# A nanobody against an integrase arm-type DNA-binding domain

The starting design was a 119-residue nanobody, set with all three CDR loops against an integrase arm-type DNA-binding domain-containing protein from Rhodobacterales. Every structure and binding effect described here was predicted by computer, not measured.

Target sequence, possibly one domain of the protein: MPSLRLTRKSVDALPLTTAGQEFYRDDILRGFGVRVGTRSKVFFAEGQVDRQTKRVSIGRADVIAVDVARKRALGLLSAMAAGRDPSADRRALRS

Starting nanobody: QVQLVESGGGLVQAGGSLRLSCGASGTISSIIYMGWYRQASGKQRELVASITSSGRKNYADSVKGRFTISRDNAKNTVYLQMNSLKPEDTAVYYCKAHIIISDDVYPYWGQGTQVTVSS

The predicted pose of the binder on its target:
Amino acid sequence: MPSLRLTRKSVDALPLTTAGQEFYRDDILRGFGVRVGTRSKVFFAEGQVDRQTKRVSIGRADVIAVDVARKRALGLLSAMAAGRDPSADRRALRS
Amino acid sequence: QVQLVESGGGLVQAGGSLRLSCGASGTISSIIYMGWYRQASGKQRELVASITSSGRKNYADSVKGRFTISRDNAKNTVYLQMNSLKPEDTAVYYCKAHIIISDDVYPYWGQGTQVTVSS
Repeated sequence: MPSLRLTRKSVDALPLTTAGQEFYRDDILRGFGVRVGTRSKVFFAEGQVDRQTKRVSIGRADVIAVDVARKRALGLLSAMAAGRDPSADRRALRS
Repeated sequence: QVQLVESGGGLVQAGGSLRLSCGASGTISSIIYMGWYRQASGKQRELVASITSSGRKNYADSVKGRFTISRDNAKNTVYLQMNSLKPEDTAVYYCKAHIIISDDVYPYWGQGTQVTVSS
């Protein structure tokens, strides 16, 4: 999985796929990345909760700025490092 | 400075085979996409085959089952094995890559190599 510094310029330059998805990791914040599909690019945070890898989507690169997405990723990664599952927290709030 | 260099083109009889190579040289962090394109005289350049850093391959319908793309990441090289060649495969074949250099992504093209398939 390739790594680069995620910026507006570098994310814009990532080629869309012809099929499936490709994943790229941020060099600045470990666990922050972008998933590139055929039509869109989506930021994510990936960390471990109870020895299981969790990947949480943050937002589309055409809607949310990279630095905002990285800040949100830090919050999600901090929660996972403390043993919390952010997807479980979001379900609890909605239920 | 990054350069893509194609090799392996030439003249071949219909039904024959050729193997194209495209090597990338220079200071490279990662190659995230490599592909082969071709341009026949008087036509637009078209995608023939591509391969991503994850190994995902894609082929034009006209070459499926006859052409195989592969890559050697240690050598920064992509290959196109072309079998059962037809006169309509005659074209200049170009290598393209999207390459990470110093945390930015750049597209590069090779100079092209001629493939001629005689009947």

Numbering runs sequentially along each chain, without an antibody scheme. In CDR1, I32 lay against the target's P2, P15 and Y24. CDR2 made mostly polar contacts with target T18, Q21 and E22, while CDR3 reached across target L4, R5, A13 and P15. Each step edited the baseline, the best design up to that point, and was compared with it.

## Around the target's A13 and P15

Step 1 was H98Y, at a CDR3 histidine that rested on target P15. By the model, the variant was more likely to bind, and it became the baseline. Tyrosine kept the contact, and binder V105 now also reached target L14. The larger aromatic ring probably covered the nonpolar proline better.

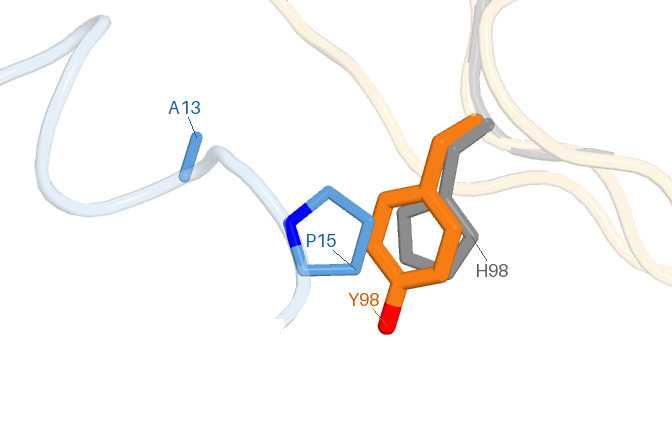
H98Y beside target A13 and P15, with the old side chain gray, the new one orange and target residues blue. Throughout, dashed lines are the polar contacts of just the one model drawn; the description keeps to bonds found in a majority of the models.

Step 2 combined S30G, at a serine that only grazed target P2, with Y98R, at the tyrosine on P15. Binding became far less likely in the model, which could not place the variant reliably. Arginine may have suited the proline poorly, or glycine may have loosened CDR1.

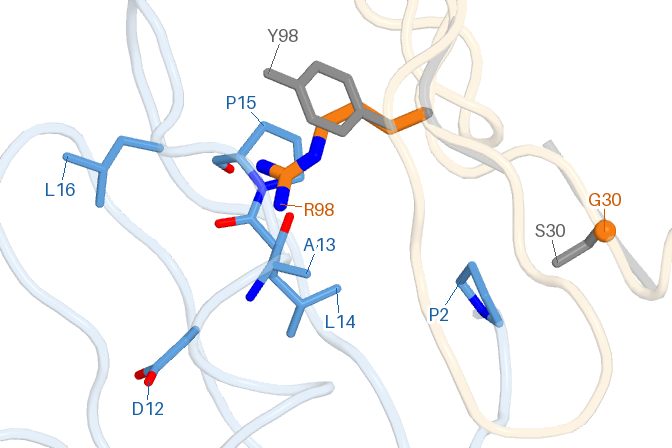
Y98R and S30G, laid onto the earlier design's pose, near target P2, A13 and P15.

Step 3 made V105I, where valine touched the target's A13 and L14. The model judged this far less likely to bind and found no dependable arrangement. No contacts were available to explain it, though the site may have lacked room for an extra carbon.

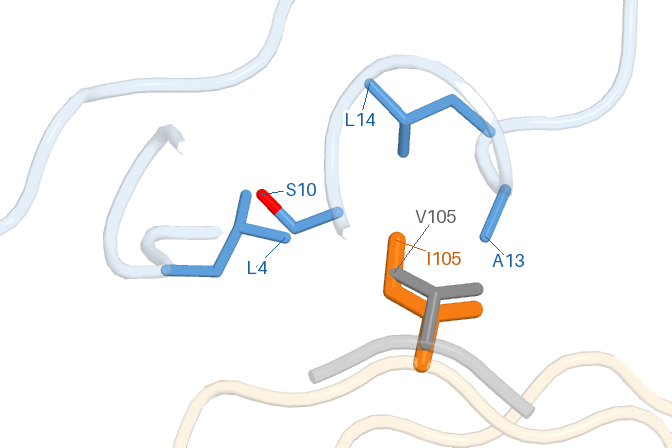
V105I with target L4, S10, A13 and L14.

## The target's R5, D27 and E22

Step 4 was D103R. The aspartate touched target L4 and R5 and hydrogen-bonded to the R5 backbone, but sat near the similarly negative D27. Predicted binding became far more likely, and the edit was kept. Arginine formed a salt bridge with D27, and its backbone bonded to that of R5. Binder Y33 gained target P15, while V105 traded L14 for L4 and S10. Turning repulsion into attraction at D27 apparently outweighed placing a positive charge near R5.

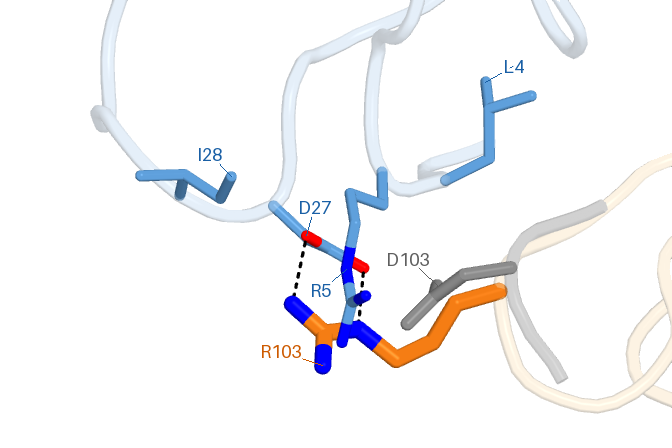
D103R among target L4, R5, D27 and I28.

Step 5 paired T52F with R56L. The threonine had hydrogen-bonded to target E22; the arginine had made a salt bridge to E22, touched G20 and bonded to the Q21 backbone. The pair was more likely to bind, by the model, and joined the baseline. F52 lay across target P15, T17 and E22, L56 covered T17, G20 and E22, and binder N58 gained a bond to the T18 backbone. Broader nonpolar cover seemingly repaid the lost polar bonds, though neither edit could be credited alone.

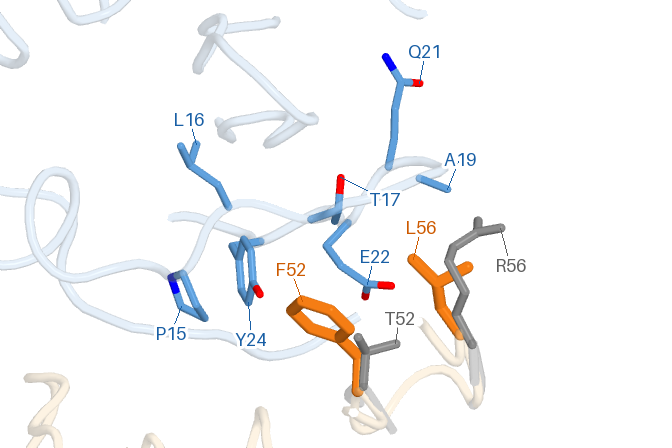
T52F and R56L near target P15, T17, Q21 and E22.

Step 6 tried I100Y, replacing an isoleucine that leaned on target L4. The modelled chance of binding fell. Tyrosine kept L4 and bonded to the R5 backbone, and binder D104 gained a salt bridge to target K9. However, binder R103 lost its backbone bond, I32 left P2 and F52 left P15, suggesting that the ring shifted the whole nanobody.

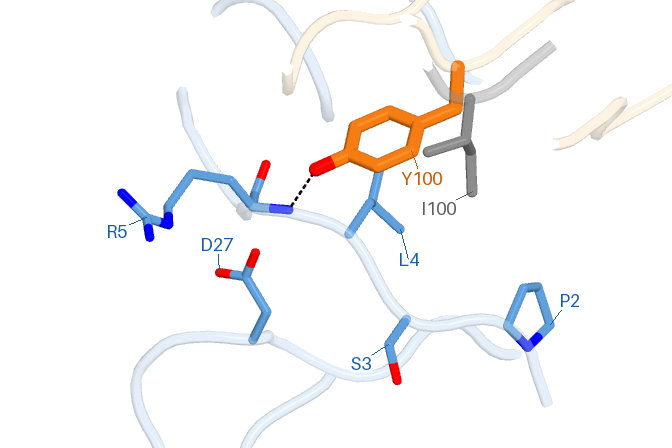
I100Y near target P2, L4 and R5.

Step 7 joined Y33L, at the tyrosine touching target P15, with R103K, at the arginine bridging to D27. The model found this variant less likely to bind, so it was dropped. Both contacts survived and a few appeared elsewhere, but binder V105 lost L4 and S10, and N58 lost its T18 backbone bond. Either edit could have disturbed the fit.

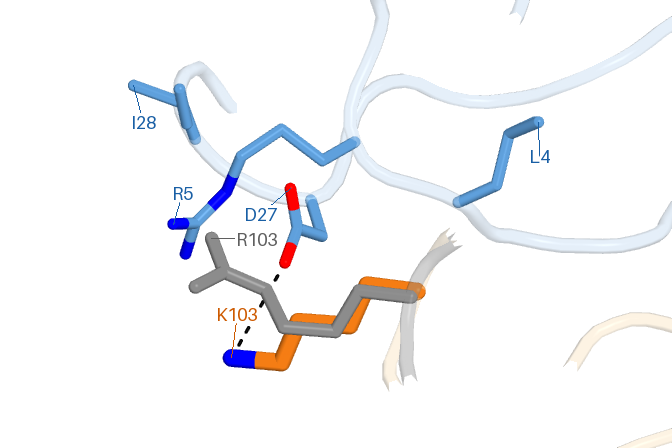
R103K with target L4, R5 and D27.

In step 8, R103K again replaced the partner of D27, alongside F52Y at the ring over target P15, T17 and E22. This too was less likely to bind, by the model. Lysine kept the salt bridge, and tyrosine bonded to the target's L16 backbone but left P15; binder V105 lost L4. The new hydrogen bond may not have repaid the lost packing.

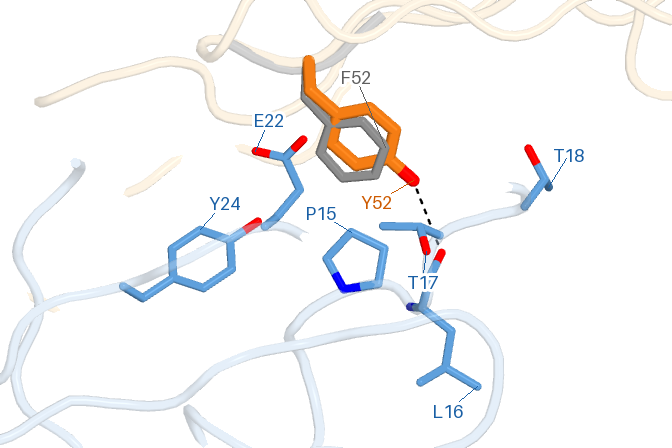
F52Y near target P15, L16, T17 and E22.

Step 9 put F52M alone at that same contact with P15, T17 and E22. The predicted likelihood of binding dropped. Methionine touched only E22, binder L56 lost T17 and E22, and N58 lost its T18 backbone bond. A flexible chain probably supported these neighbors less well than a flat ring.

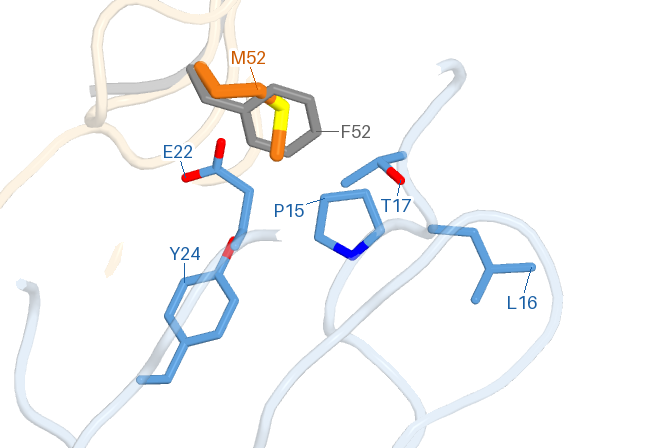
F52M with target P15, T17 and E22.

## The edges of the interface

Step 10 combined I32E, where isoleucine touched target P2 and Y24, with V105L, where valine touched L4, S10 and A13. By the model, binding was less likely. Glutamate hydrogen-bonded to Y24 but lost P2 and brought negative charge near target E22. Leucine contacted A13 and L14, giving up L4 and S10. Repulsion, bulk or both could have been responsible.

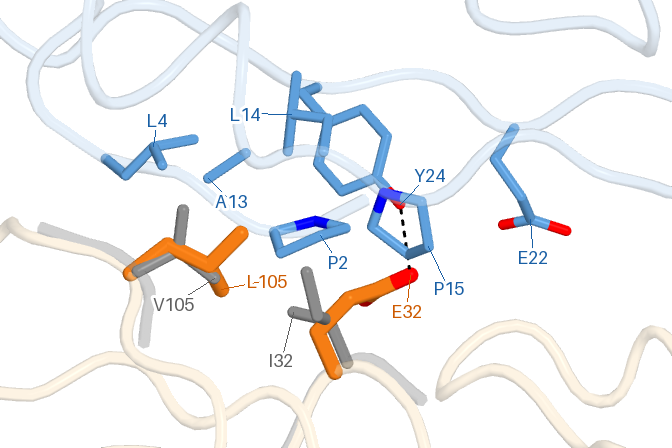
I32E and V105L near target L4, A13, L14, E22 and Y24.

Step 11 made I32M, at the contact with target P2 and Y24, and R103Y, at the salt bridge to D27. The result was far less likely to bind in the model. Methionine kept Y24 but swapped P2 for L14 and P15, while tyrosine touched D27 without balancing its charge. Binder F52 also lost P15, and V105 lost A13. The missing salt bridge was a plausible cause, although the edits were not separated.

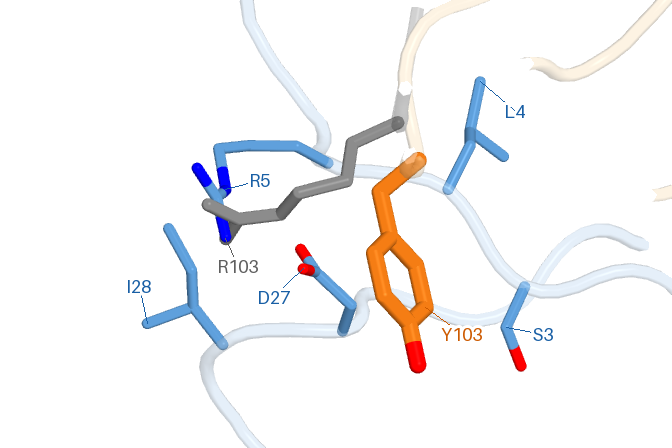
R103Y beside target L4, R5 and D27.

Step 12 was N58Y, at an asparagine that hydrogen-bonded to the target's T18 side chain and the T18 and A19 backbone. The variant was about as likely to bind, by the model, and the baseline stood. Tyrosine simply rested against T18, so those bonds seemed dispensable or replaceable by packing.

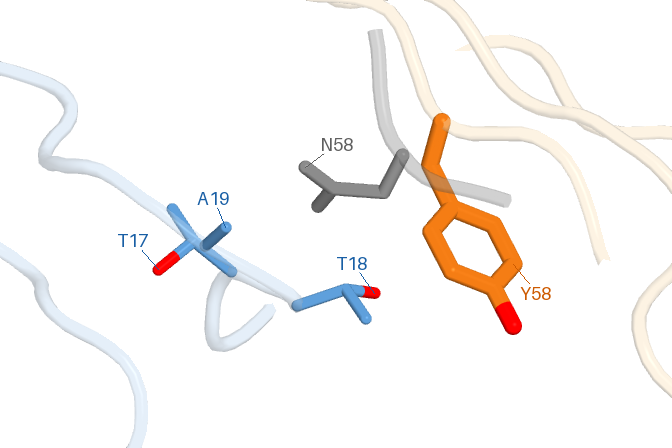
N58Y beside target T17, T18 and A19.

Step 13 replaced the same T18-bonded asparagine through N58T and added S53W, at a serine scarcely in contact with target P2. The predicted chance of binding was essentially unchanged, and neither edit was kept. Threonine retained a bond to T18, and tryptophan reached target M1 and P2. Covering a chain end, which is often mobile, may have been worth little.

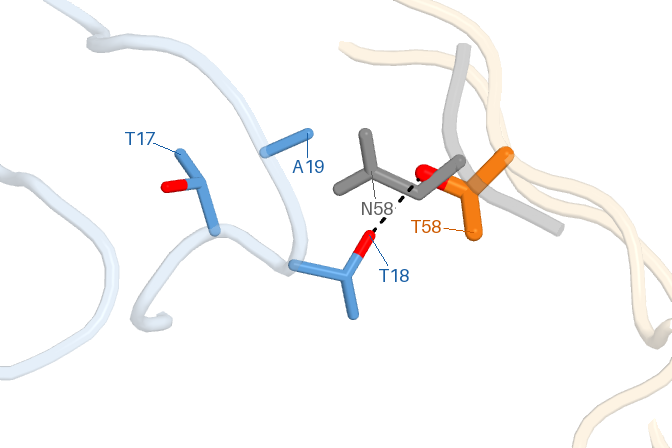
N58T beside target T17, T18 and A19.

Step 14 tested R103I alone, at the arginine that met target R5 and D27. The model rated it far less likely to bind. Isoleucine kept the R5 contact and backbone bond but lost D27, and binder V105 lost L4 and S10. This supported the idea that the positive charge mattered beyond the backbone pairing.

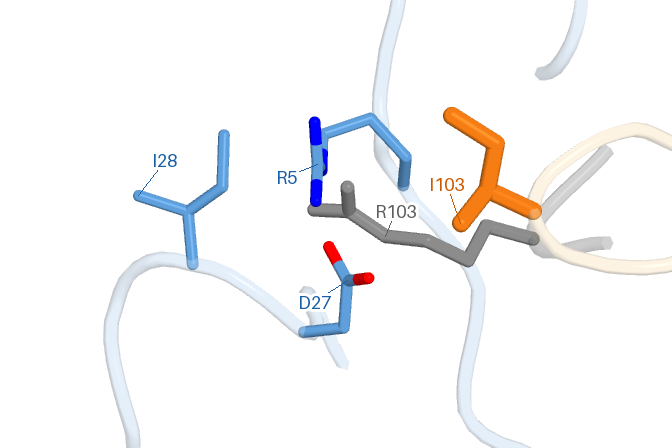
R103I with target R5, D27 and I28.

## CDR2 over the target's P15, T17 and E22

Step 15 made F52D, at the ring spanning target P15, T17 and E22. Modelled binding was far less likely, and no trustworthy complex emerged. Aspartate presumably both removed the nonpolar cover and repelled E22.

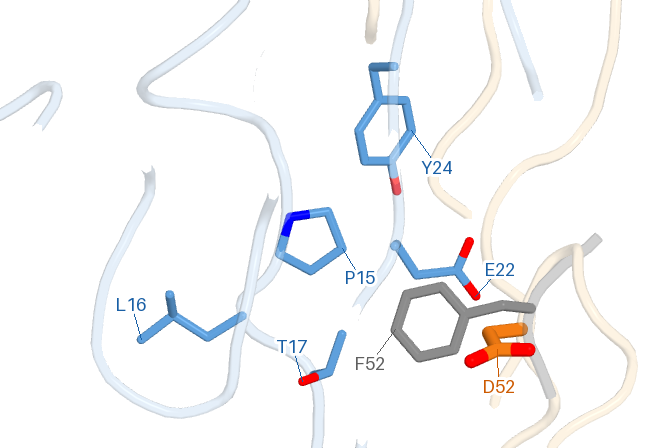
F52D near target P15, T17 and E22.

Step 16 changed that ring by F52Y and added S54N, at a serine hydrogen-bonded to target E22. The pair came out far less likely to bind, by the model. Tyrosine again bonded to the L16 backbone and left P15, while asparagine bonded to E22 and the Q21 backbone. Binder L56 lost T17 and E22, and N58 lost its T18 backbone bond, so the added bonds may have come at the cost of the loop's fit.

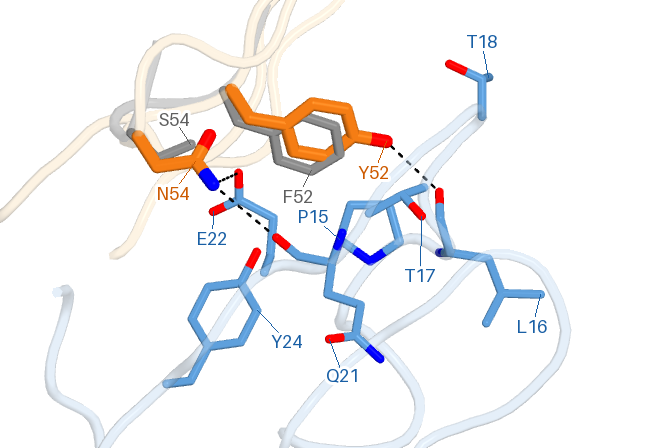
F52Y and S54N near target P15, L16, T17, Q21 and E22.

Step 17 tried F52N at the same three-residue patch. Here the predicted chance of binding fell steeply. Asparagine hydrogen-bonded to target E22 but reached neither P15 nor T17, and binder L56 and N58 lost contacts. It was probably too small and polar for the patch.

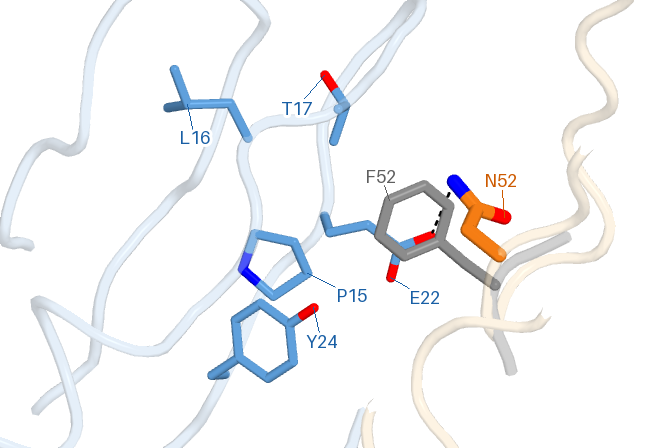
F52N with target P15, T17 and E22.

Step 18 replaced the phenylalanine over P15, T17 and E22 through F52R. The model made binding far less likely. Arginine touched all three, formed a salt bridge with E22 and bonded to the P15 and L16 backbone, which by itself did not explain the outcome. Binder L56 and N58 again lost contacts, and burying a charge may have cost more than the new bonds returned.

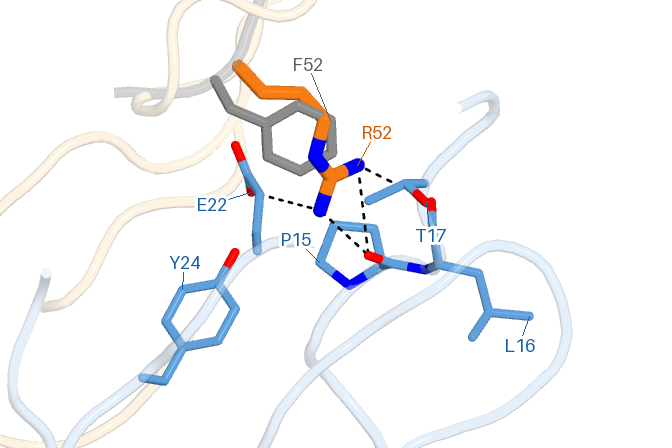
F52R near target P15, L16, T17 and E22.

## What the predictions favor

The best design was the baseline from step 5, carrying T52F, R56L, H98Y and D103R. By the model, it was far more likely to bind than the start, and its interface was predicted with confidence.

Final nanobody: QVQLVESGGGLVQAGGSLRLSCGASGTISSIIYMGWYRQASGKQRELVASIFSSGLKNYADSVKGRFTISRDNAKNTVYLQMNSLKPEDTAVYYCKAYIIISRDVYPYWGQGTQVTVSS

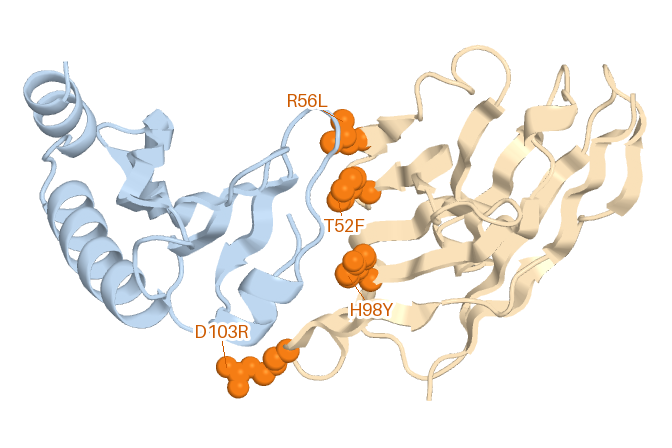
The whole final complex, with the target pale blue, the binder pale orange and side chains that differ from the start as orange spheres.

The predictions favor a positive side chain at binder position 103, facing target D27, with its backbone paired to R5. Arginine did best, though lysine was tried only alongside other edits. They also favor nonpolar cover over target P15 and T17: phenylalanine at binder 52, leucine beside it at 56 and tyrosine at 98, with S54 retaining a hydrogen bond to E22. Aliphatic I32, I100 and V105 completed the fit around target P2, Y24, L4 and A13, while position 58 tolerated change.

The predictions argue against negative charge near target D27 or E22, an uncharged residue at binder 103, added bulk at 100 or 105, and polar or flexible replacements for F52, even those that add hydrogen bonds or a salt bridge.